The target was a Barstar family protein.

Target sequence: MWAPYDSQGRAAWLDLTTRAWRVPTPRPDRSGGEYHLDGRFVTDVPGLHCAIAEALLGPGRYFGREWNAFKDCLCGGFGVAPPFTLTWHDSEVAHRALADVVEDPEGQLSYFEEIVQLLERRGVTVVLR

Starting nanobody, numbered sequentially along the chain: QVQLQESGGGSVQAGGSLTLSCAASGYTYRLLAMGWFRQAPGKENEGVAAIRTLSGTTTYADSVKGRFTISRDNAKDTVYLRMNSLKPEDTAIYYCASTQVSTWNEETVDYWGQGTQVTVSS

Predicted complex (target, then binder):
């Protein structure tokens, strides 16, 4: 659904999912699950967040539209919380496409690497394929 | 897709020191942890030390804490195991290992080196 859009179209997709789903659900989070991320189309930051939400919750769902919102979602209230396992397929796509995108301009890591490190710190088992 | 090459093994008297190195090549960007296992004659494989490639966080077997130090170079493709205060019970074949999974245990290791012998004489 979001994958064929350019970055602006993917950002619009994230806006729609934010408006529909951003408010924390009263239902308990799932934990301990195993999820698979299709990395073939993770070519920019909006695409990365679309792919994560789809992997964890399914199409059209929300798990943060940018770095800070994603960090907050990992604390719980949005349907899934650590610990869980995330297998990131075709991870080279994001590794290469986001190589020069940074969240911390003083850090050594790309945006992709920052996302993986954050997942690890929050108790997610990451598998890069 | 990833190849691991160990070096630095050898023989040393008890109380001595050795440094092992492990150079990784290939699709190294997928590696989330690197480290060392060892196997002494007649014993099961034992995890020795590991380092997480993104955070630099290190872990050690209780038997080597305070004596062994794992580190990684700035290029992020080579890890070192500095072994101080060596004991005869450290005698083993040491295997470099790496994984594309963020957990560290023998079952999740994706790539193994060929092994390098460390022998500690009393």
């Amino acid at each position: 659904m979001w994958a064929p859009y350019d970055s602006q179209g993917r950002a619009a997709w994230l806006d729609l999912t934010t408006r529909a789903w951003r408010v924390p659900t009263p239902r308990p989070d799932r934990s301990g699950g195993e999820y698979h991320l299709d990395g073939r189309f993770v070519t920019d930051v909006p695409g990365l967040h679309c792919a994560i939400a789809e992997a964890l919750l399914g199409p059209g769902r929300y798990f943060g539209r940018e770095w800070n919102a994603f960090k907050d979602c990992l604390c719980g209230g949005f349907g899934v919380a650590p610990p869980f396992t995330l297998t990131w397929h075709d991870s080279e796509v994001a590794h290469r496409a986001l190589a020069d995108v940074v969240e911390d301009p003083e850090g050594q890591l790309s945006y992709f690497e920052e996302i993986v490190q954050l997942l690890e710190r929050r108790g997610v088992t990451v598998v890069l394929r | 897709q990833v190849q691991l090459q160990e070096s630095g093994g050898g023989s040393v008297q008890a109380g001595g020191s050795l440094t092992l190195s492990c150079a990784a090549s290939g699709y190294t960007y997928r590696l989330l942890a690197m480290g060392w296992f060892r196997q002494a004659p007649g014993k099961e494989n034992e995890g020795v030390a590991a380092i997480r490639t993104l955070s630099g966080t290190t872990t050690y077997a209780d038997s080597v804490k305070g004596r062994f130090t794992i580190s990684r170079d700035n290029a992020k493709d080579t890890v070192y195991l500095r072994m101080n205060s060596l004991k005869p019970e450290d005698t083993a074949i040491y295997y470099c290992a790496s994984t594309q999974v963020s957990t560290w245990n023998e079952e999740t290791v994706d790539y193994w080196g060929q092994g390098t012998q460390v022998t500690v004489s009393s």

All structures and binding effects described here came from computation, and none was measured.

## Round 1: L54Y+S102I

In the nanobody's CDR2, Leu54 lay against the target's helical residues Glu113, Val116 and Gln117. In CDR3, Ser102 touched target Glu120 and hydrogen-bonded to the strand backbone at Val126. The predicted effect of L54Y+S102I was much weaker binding, so the starting design remained the incumbent. No reliable binding pose emerged. Either larger side chain could have crowded the interface, but this round could not separate them.

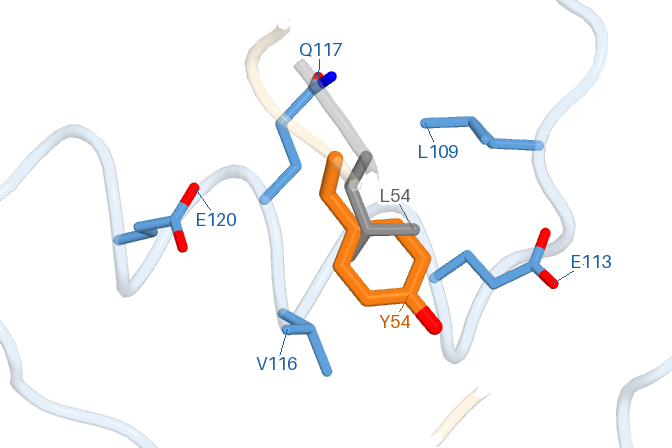
L54Y, with the old side chain gray, the new one orange, and target residues including Glu113, Val116 and Gln117 blue. Each close-up shows one of several predicted models, with close polar atoms joined by dashes; a bond that most other predictions lack is treated as absent in the text.

## Round 2: Y29I

Tyr29 in CDR1 rested on the target's helical Glu92 and His95 and hydrogen-bonded to Glu92. The model said Y29I greatly weakened the interface, and the mutation was dropped. The variant could not be placed with confidence. A short, branched side chain probably could not cover this helix as a ring did.

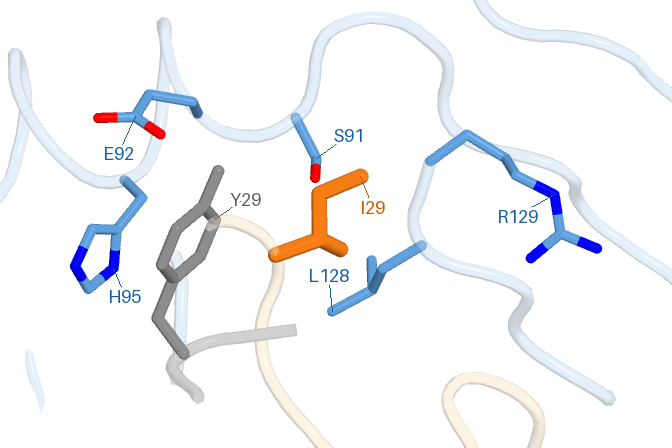
Y29I laid onto the earlier design's pose, near target Ser91, Glu92 and His95.

## Round 3: R30S

Arg30 in CDR1 only grazed target Ser91, Leu128 and Arg129. In the R30S mutant, predicted binding was enhanced, and it became the incumbent. Ser30 settled against target Leu128, binder Tyr27 met Glu92, and binder Ser102 gained a hydrogen bond to Glu120 and contact with Thr125. In exchange, binder Tyr29 lost its hold on Glu92, and binder Gln100 lost a hydrogen bond to the Leu128 backbone. Removing a long, positive side chain beside the target's own Arg129 may have eased both crowding and repulsion.

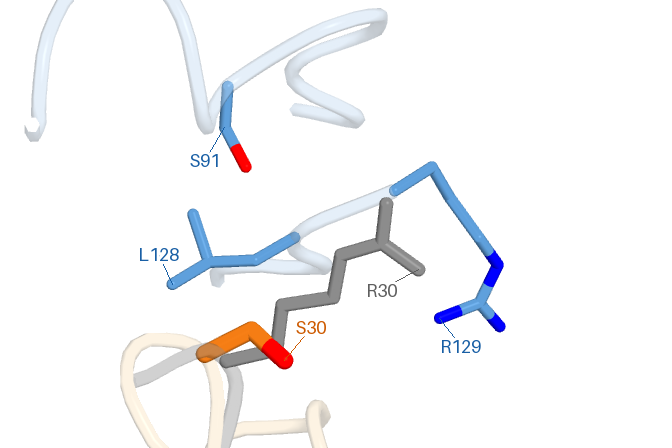
R30S with target Ser91, Leu128 and Arg129.

## Round 4: S102T

Binder Ser102 now sat against target Glu120 and Thr125, hydrogen-bonding to Glu120 and the Val126 backbone. Computed binding strength for S102T seemed far lower than for the incumbent, which stayed. There was no dependable pose to inspect. Threonine keeps the hydroxyl, so the likely trouble was its extra methyl group, in a spot where the backbones ran close together.

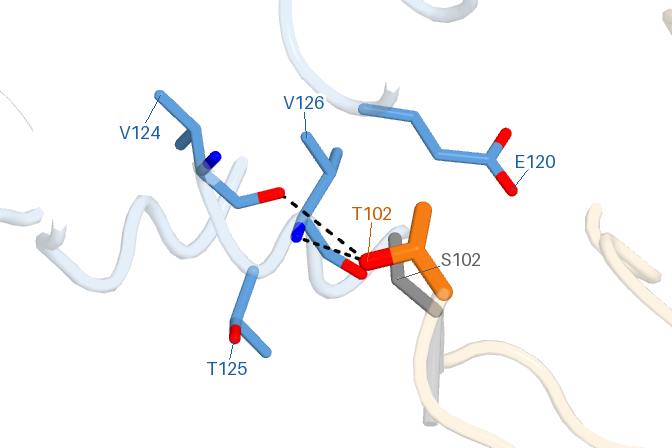
S102T with target Glu120, Thr125 and Val126.

## Round 5: S55T

Ser55 in CDR2 lay at the rim, just brushing target Gln117. The predicted effect of S55T was a large loss of binding, and serine was kept. The complex had no convincing pose, and the serine's faint contact did not explain so large a penalty.

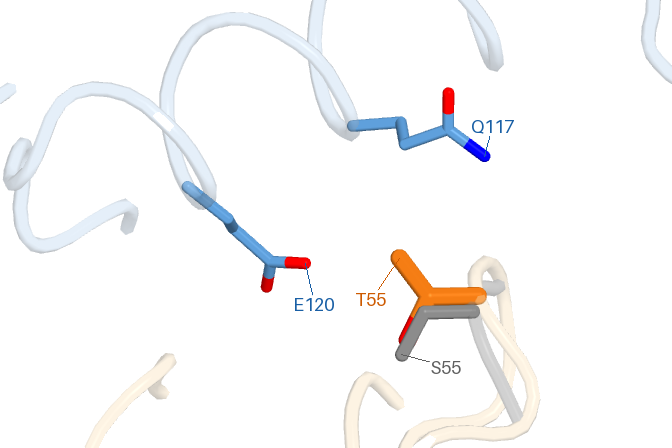
S55T with target Gln117 and Glu120.

## Round 6: S55D

Binder Ser55, still in glancing contact with target Gln117, was next changed to aspartate. According to the model, S55D severely weakened the interface, leaving the incumbent in place. Again the pose was uncertain. A negative charge might be unwelcome near the target's acidic helix, but that would not account for the result with neutral threonine.

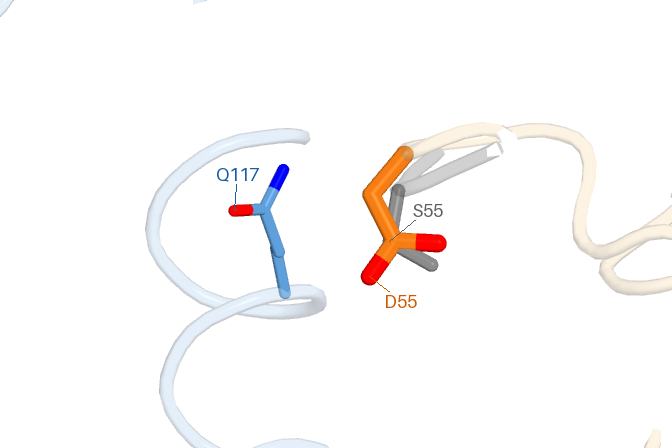
S55D laid onto the earlier design's pose, beside target Gln117.

## Round 7: V101P

Val101 in CDR3 leaned on target Val127, between binder residues that paired with the target's strand. For V101P, predicted binding was sharply diminished, and valine stayed. No trustworthy arrangement of the complex was found. Proline restricts the backbone and lacks an amide hydrogen, so it plausibly distorted the extended stretch needed for pairing.

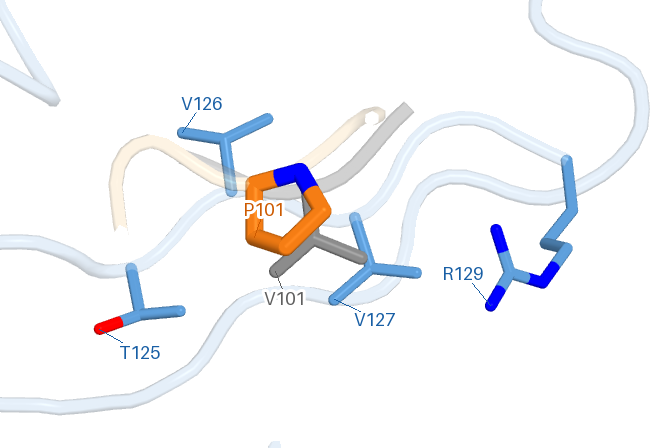
V101P laid onto the earlier design's pose, along target Thr125, Val126 and Val127.

## Round 8: Y27K

Tyr27 in CDR1 lay against target Glu92 and hydrogen-bonded to its backbone. Modelled binding for Y27K appeared stronger than for the incumbent, and the mutation was carried forward with R30S. Lys27 itself hardly reached Glu92. However, binder Tyr29 recovered its packing and hydrogen bond there, and binder Gln100 regained its bond to the target's Leu128 backbone, while binder Ser30 eased off Leu128. The gain may have come from a positive charge near the glutamate, or from leaving Tyr29 room to seat itself.

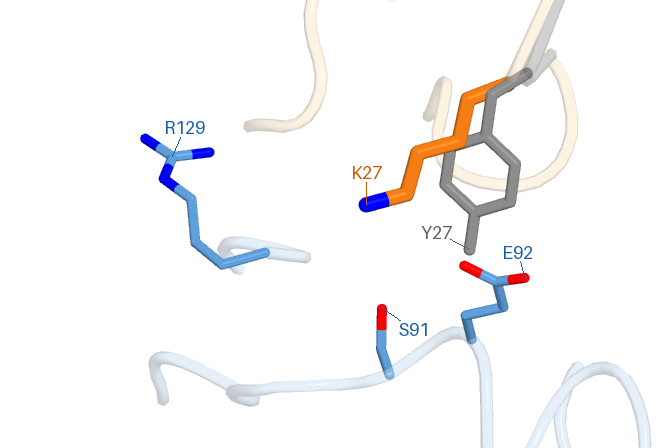
Y27K with target Ser91, Glu92 and Arg129.

## Round 9: S55D with Lys27 present

S55D was tried on the new incumbent, where binder Ser55 still only skimmed target Gln117. The computed effect was weaker binding, and the mutation was not retained. This time a pose was available: Asp55 made only marginal contact with target Gln117 and Arg121, forming no salt bridge. Binder Ser102 also lost its hydrogen bond to Glu120 and its contact with Thr125. With threonine also disfavored, this loop position may simply have suited the smaller serine.

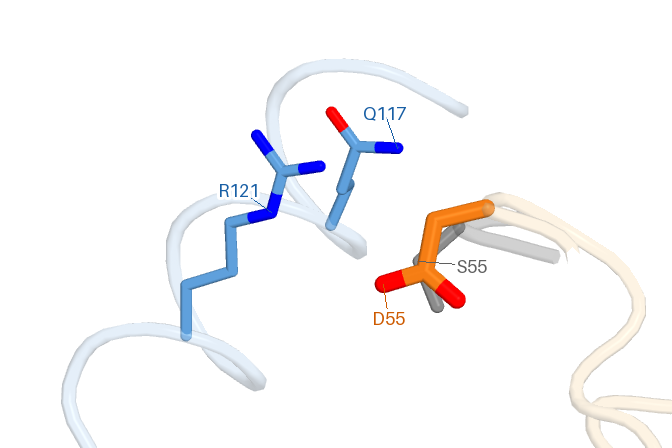
S55D with target Gln117 and Arg121.

## Round 10: Y29W+D110E

Binder Tyr29 touched target Glu92 and His95, with a hydrogen bond to the former, while Asp110 in CDR3 scarcely reached target Arg129. The model said Y29W+D110E strengthened the interface, and both mutations joined the incumbent.

Trp29 gave up the hydrogen bond but spread across target Ser91, Glu92, His95 and Phe112, and Glu110 formed a salt bridge with Arg129. Binder Ser30 gained contact with target Leu128, binder Leu32 met Val116, and the backbone of binder Leu54 hydrogen-bonded to Gln117. Binder Gln100 lost its recovered bond, and Ser102 its Glu120 hydrogen bond and Thr125 contact. The broader ring probably buried more surface and the longer acid probably closed a gap, but neither could be credited alone.

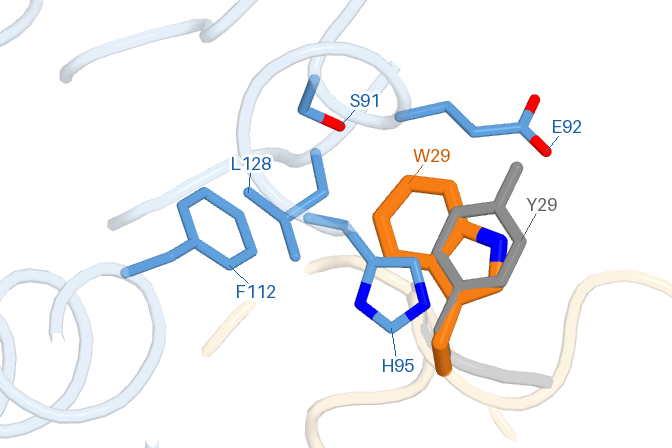
Y29W with target Ser91, Glu92, His95 and Phe112.

## Round 11: L32I

Leu32 in CDR1 nestled against target Val116, Val126 and Leu128, a hydrophobic patch between helix and strand. In the L32I mutant, computed binding was greatly diminished, so leucine remained. The model could not settle on a pose. The two residues share size and hydrophobicity, which suggested that shape mattered: isoleucine branches nearer the backbone and may not have fitted the patch.

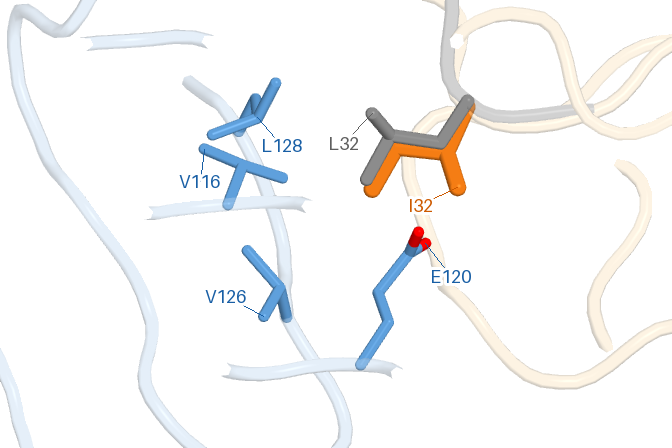
L32I with target Val116, Val126 and Leu128.

## Round 12: S30A

Binder Ser30 was resting on target Leu128. Predicted binding strength for S30A came out higher than for the incumbent, which it replaced. Ala30 touched Leu128 only lightly, and binder Gln100 traded a hydrogen bond to target Arg129 for one to the Leu128 backbone. Tighter packing at position 30 was therefore an unlikely explanation. Removing a polar hydroxyl beside the leucine may have made the site easier to bury.

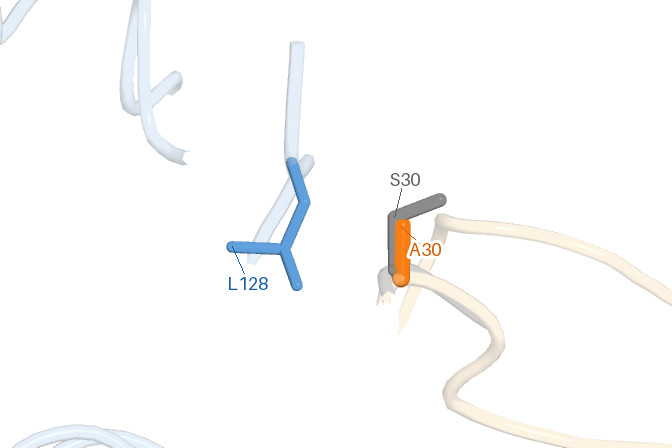
S30A beside target Leu128.

## Round 13: S102I

Binder Ser102 lay against target Glu120 and Val126, still hydrogen-bonded to the Val126 backbone. On its own, S102I was predicted to give far weaker binding, and the incumbent stood. No credible pose was obtained. Like threonine, isoleucine branches next to the backbone and probably did not fit, and it also lacks the hydroxyl. This mutation could have accounted for round 1, leaving the effect of L54Y unknown.

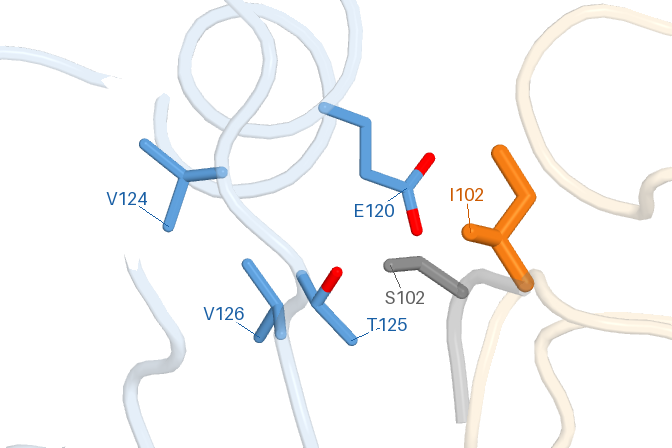
S102I with target Glu120, Thr125 and Val126.

## Round 14: W29H

Binder Trp29 covered target Ser91, Glu92, His95 and Phe112. The model indicated that W29H weakened the interface, so tryptophan was kept. His29 held on to Glu92 and His95 but not Ser91 or Phe112. Binder Ala30 gained packing against Leu128, while binder Leu54 lost its backbone hydrogen bond to Gln117. Taken with Y29I, this suggested that the site preferred a flat ring, ideally a large one.

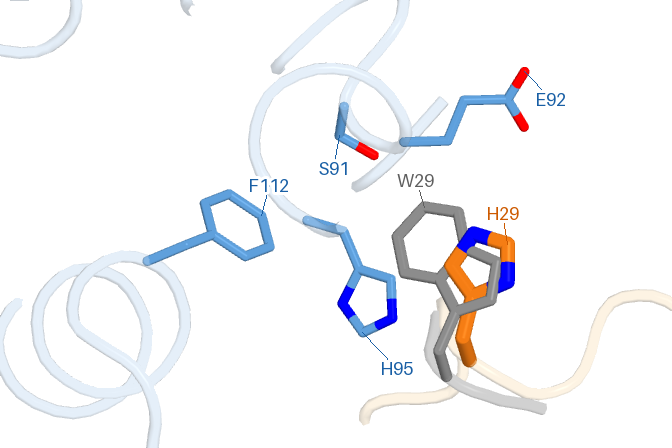
W29H with target Ser91, Glu92, His95 and Phe112.

## Round 15: A30F+S102G

Binder Ala30 lightly touched target Leu128, and binder Ser102 contacted Glu120 while holding Val126 through both backbone and side chain. For A30F+S102G, predicted binding was heavily diminished, and neither mutation was kept. Phe30 did pack against Leu128, but Gly102 retained only the backbone pairing with Val126. Binder Trp29, Leu32 and Thr103 lost contact with target Phe112, Val116 and Thr125, respectively. The phenyl ring may have wedged the surfaces apart, or glycine may have loosened CDR3; the round could not distinguish these.

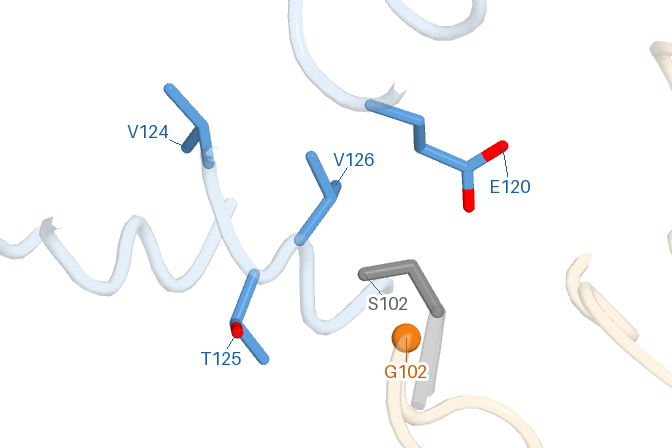
S102G with target Glu120, Thr125 and Val126.

## The final design

The best design was the incumbent from round 12, carrying Y27K+Y29W+R30A+D110E. It was predicted to bind far better than the starting nanobody. Its confidently modelled interface included salt bridges from binder Lys27, Arg52 and Glu110 to target Glu92, Glu120 and Arg129, respectively.

Final sequence: QVQLQESGGGSVQAGGSLTLSCAASGKTWALLAMGWFRQAPGKENEGVAAIRTLSGTTTYADSVKGRFTISRDNAKDTVYLRMNSLKPEDTAIYYCASTQVSTWNEETVEYWGQGTQVTVSS

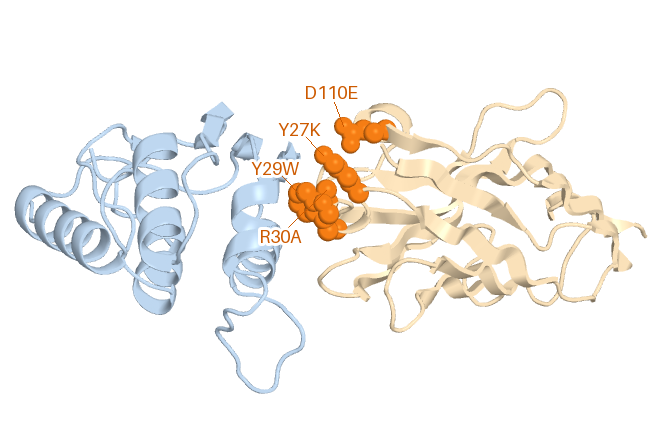
The whole final complex, with the target pale blue, the binder pale orange, and side chains that differ from the start as orange spheres.

## What this target wants

The predictions favored a binder whose CDR3 residues Gln100 to Thr103 ran along the target strand from Thr125 to Leu128, with valine at 101 and a small, unbranched serine at 102. Beside this pairing, binder Leu32 covered the hydrophobic patch and Leu54 lay on the helix around target Val116. In CDR1, they favored a large aromatic residue at 29, reaching target His95 and Phe112, and a small nonpolar one at 30. Complementary charges at binder positions 27, 52 and 110 completed the interface, although only Lys27 was tested alone.

They argued against beta-branched side chains at binder positions 29, 32, 55 and 102, proline at 101, aspartate at 55 and arginine at 30. Even swaps that look conservative, such as serine to threonine or leucine to isoleucine, carried large predicted penalties on this surface.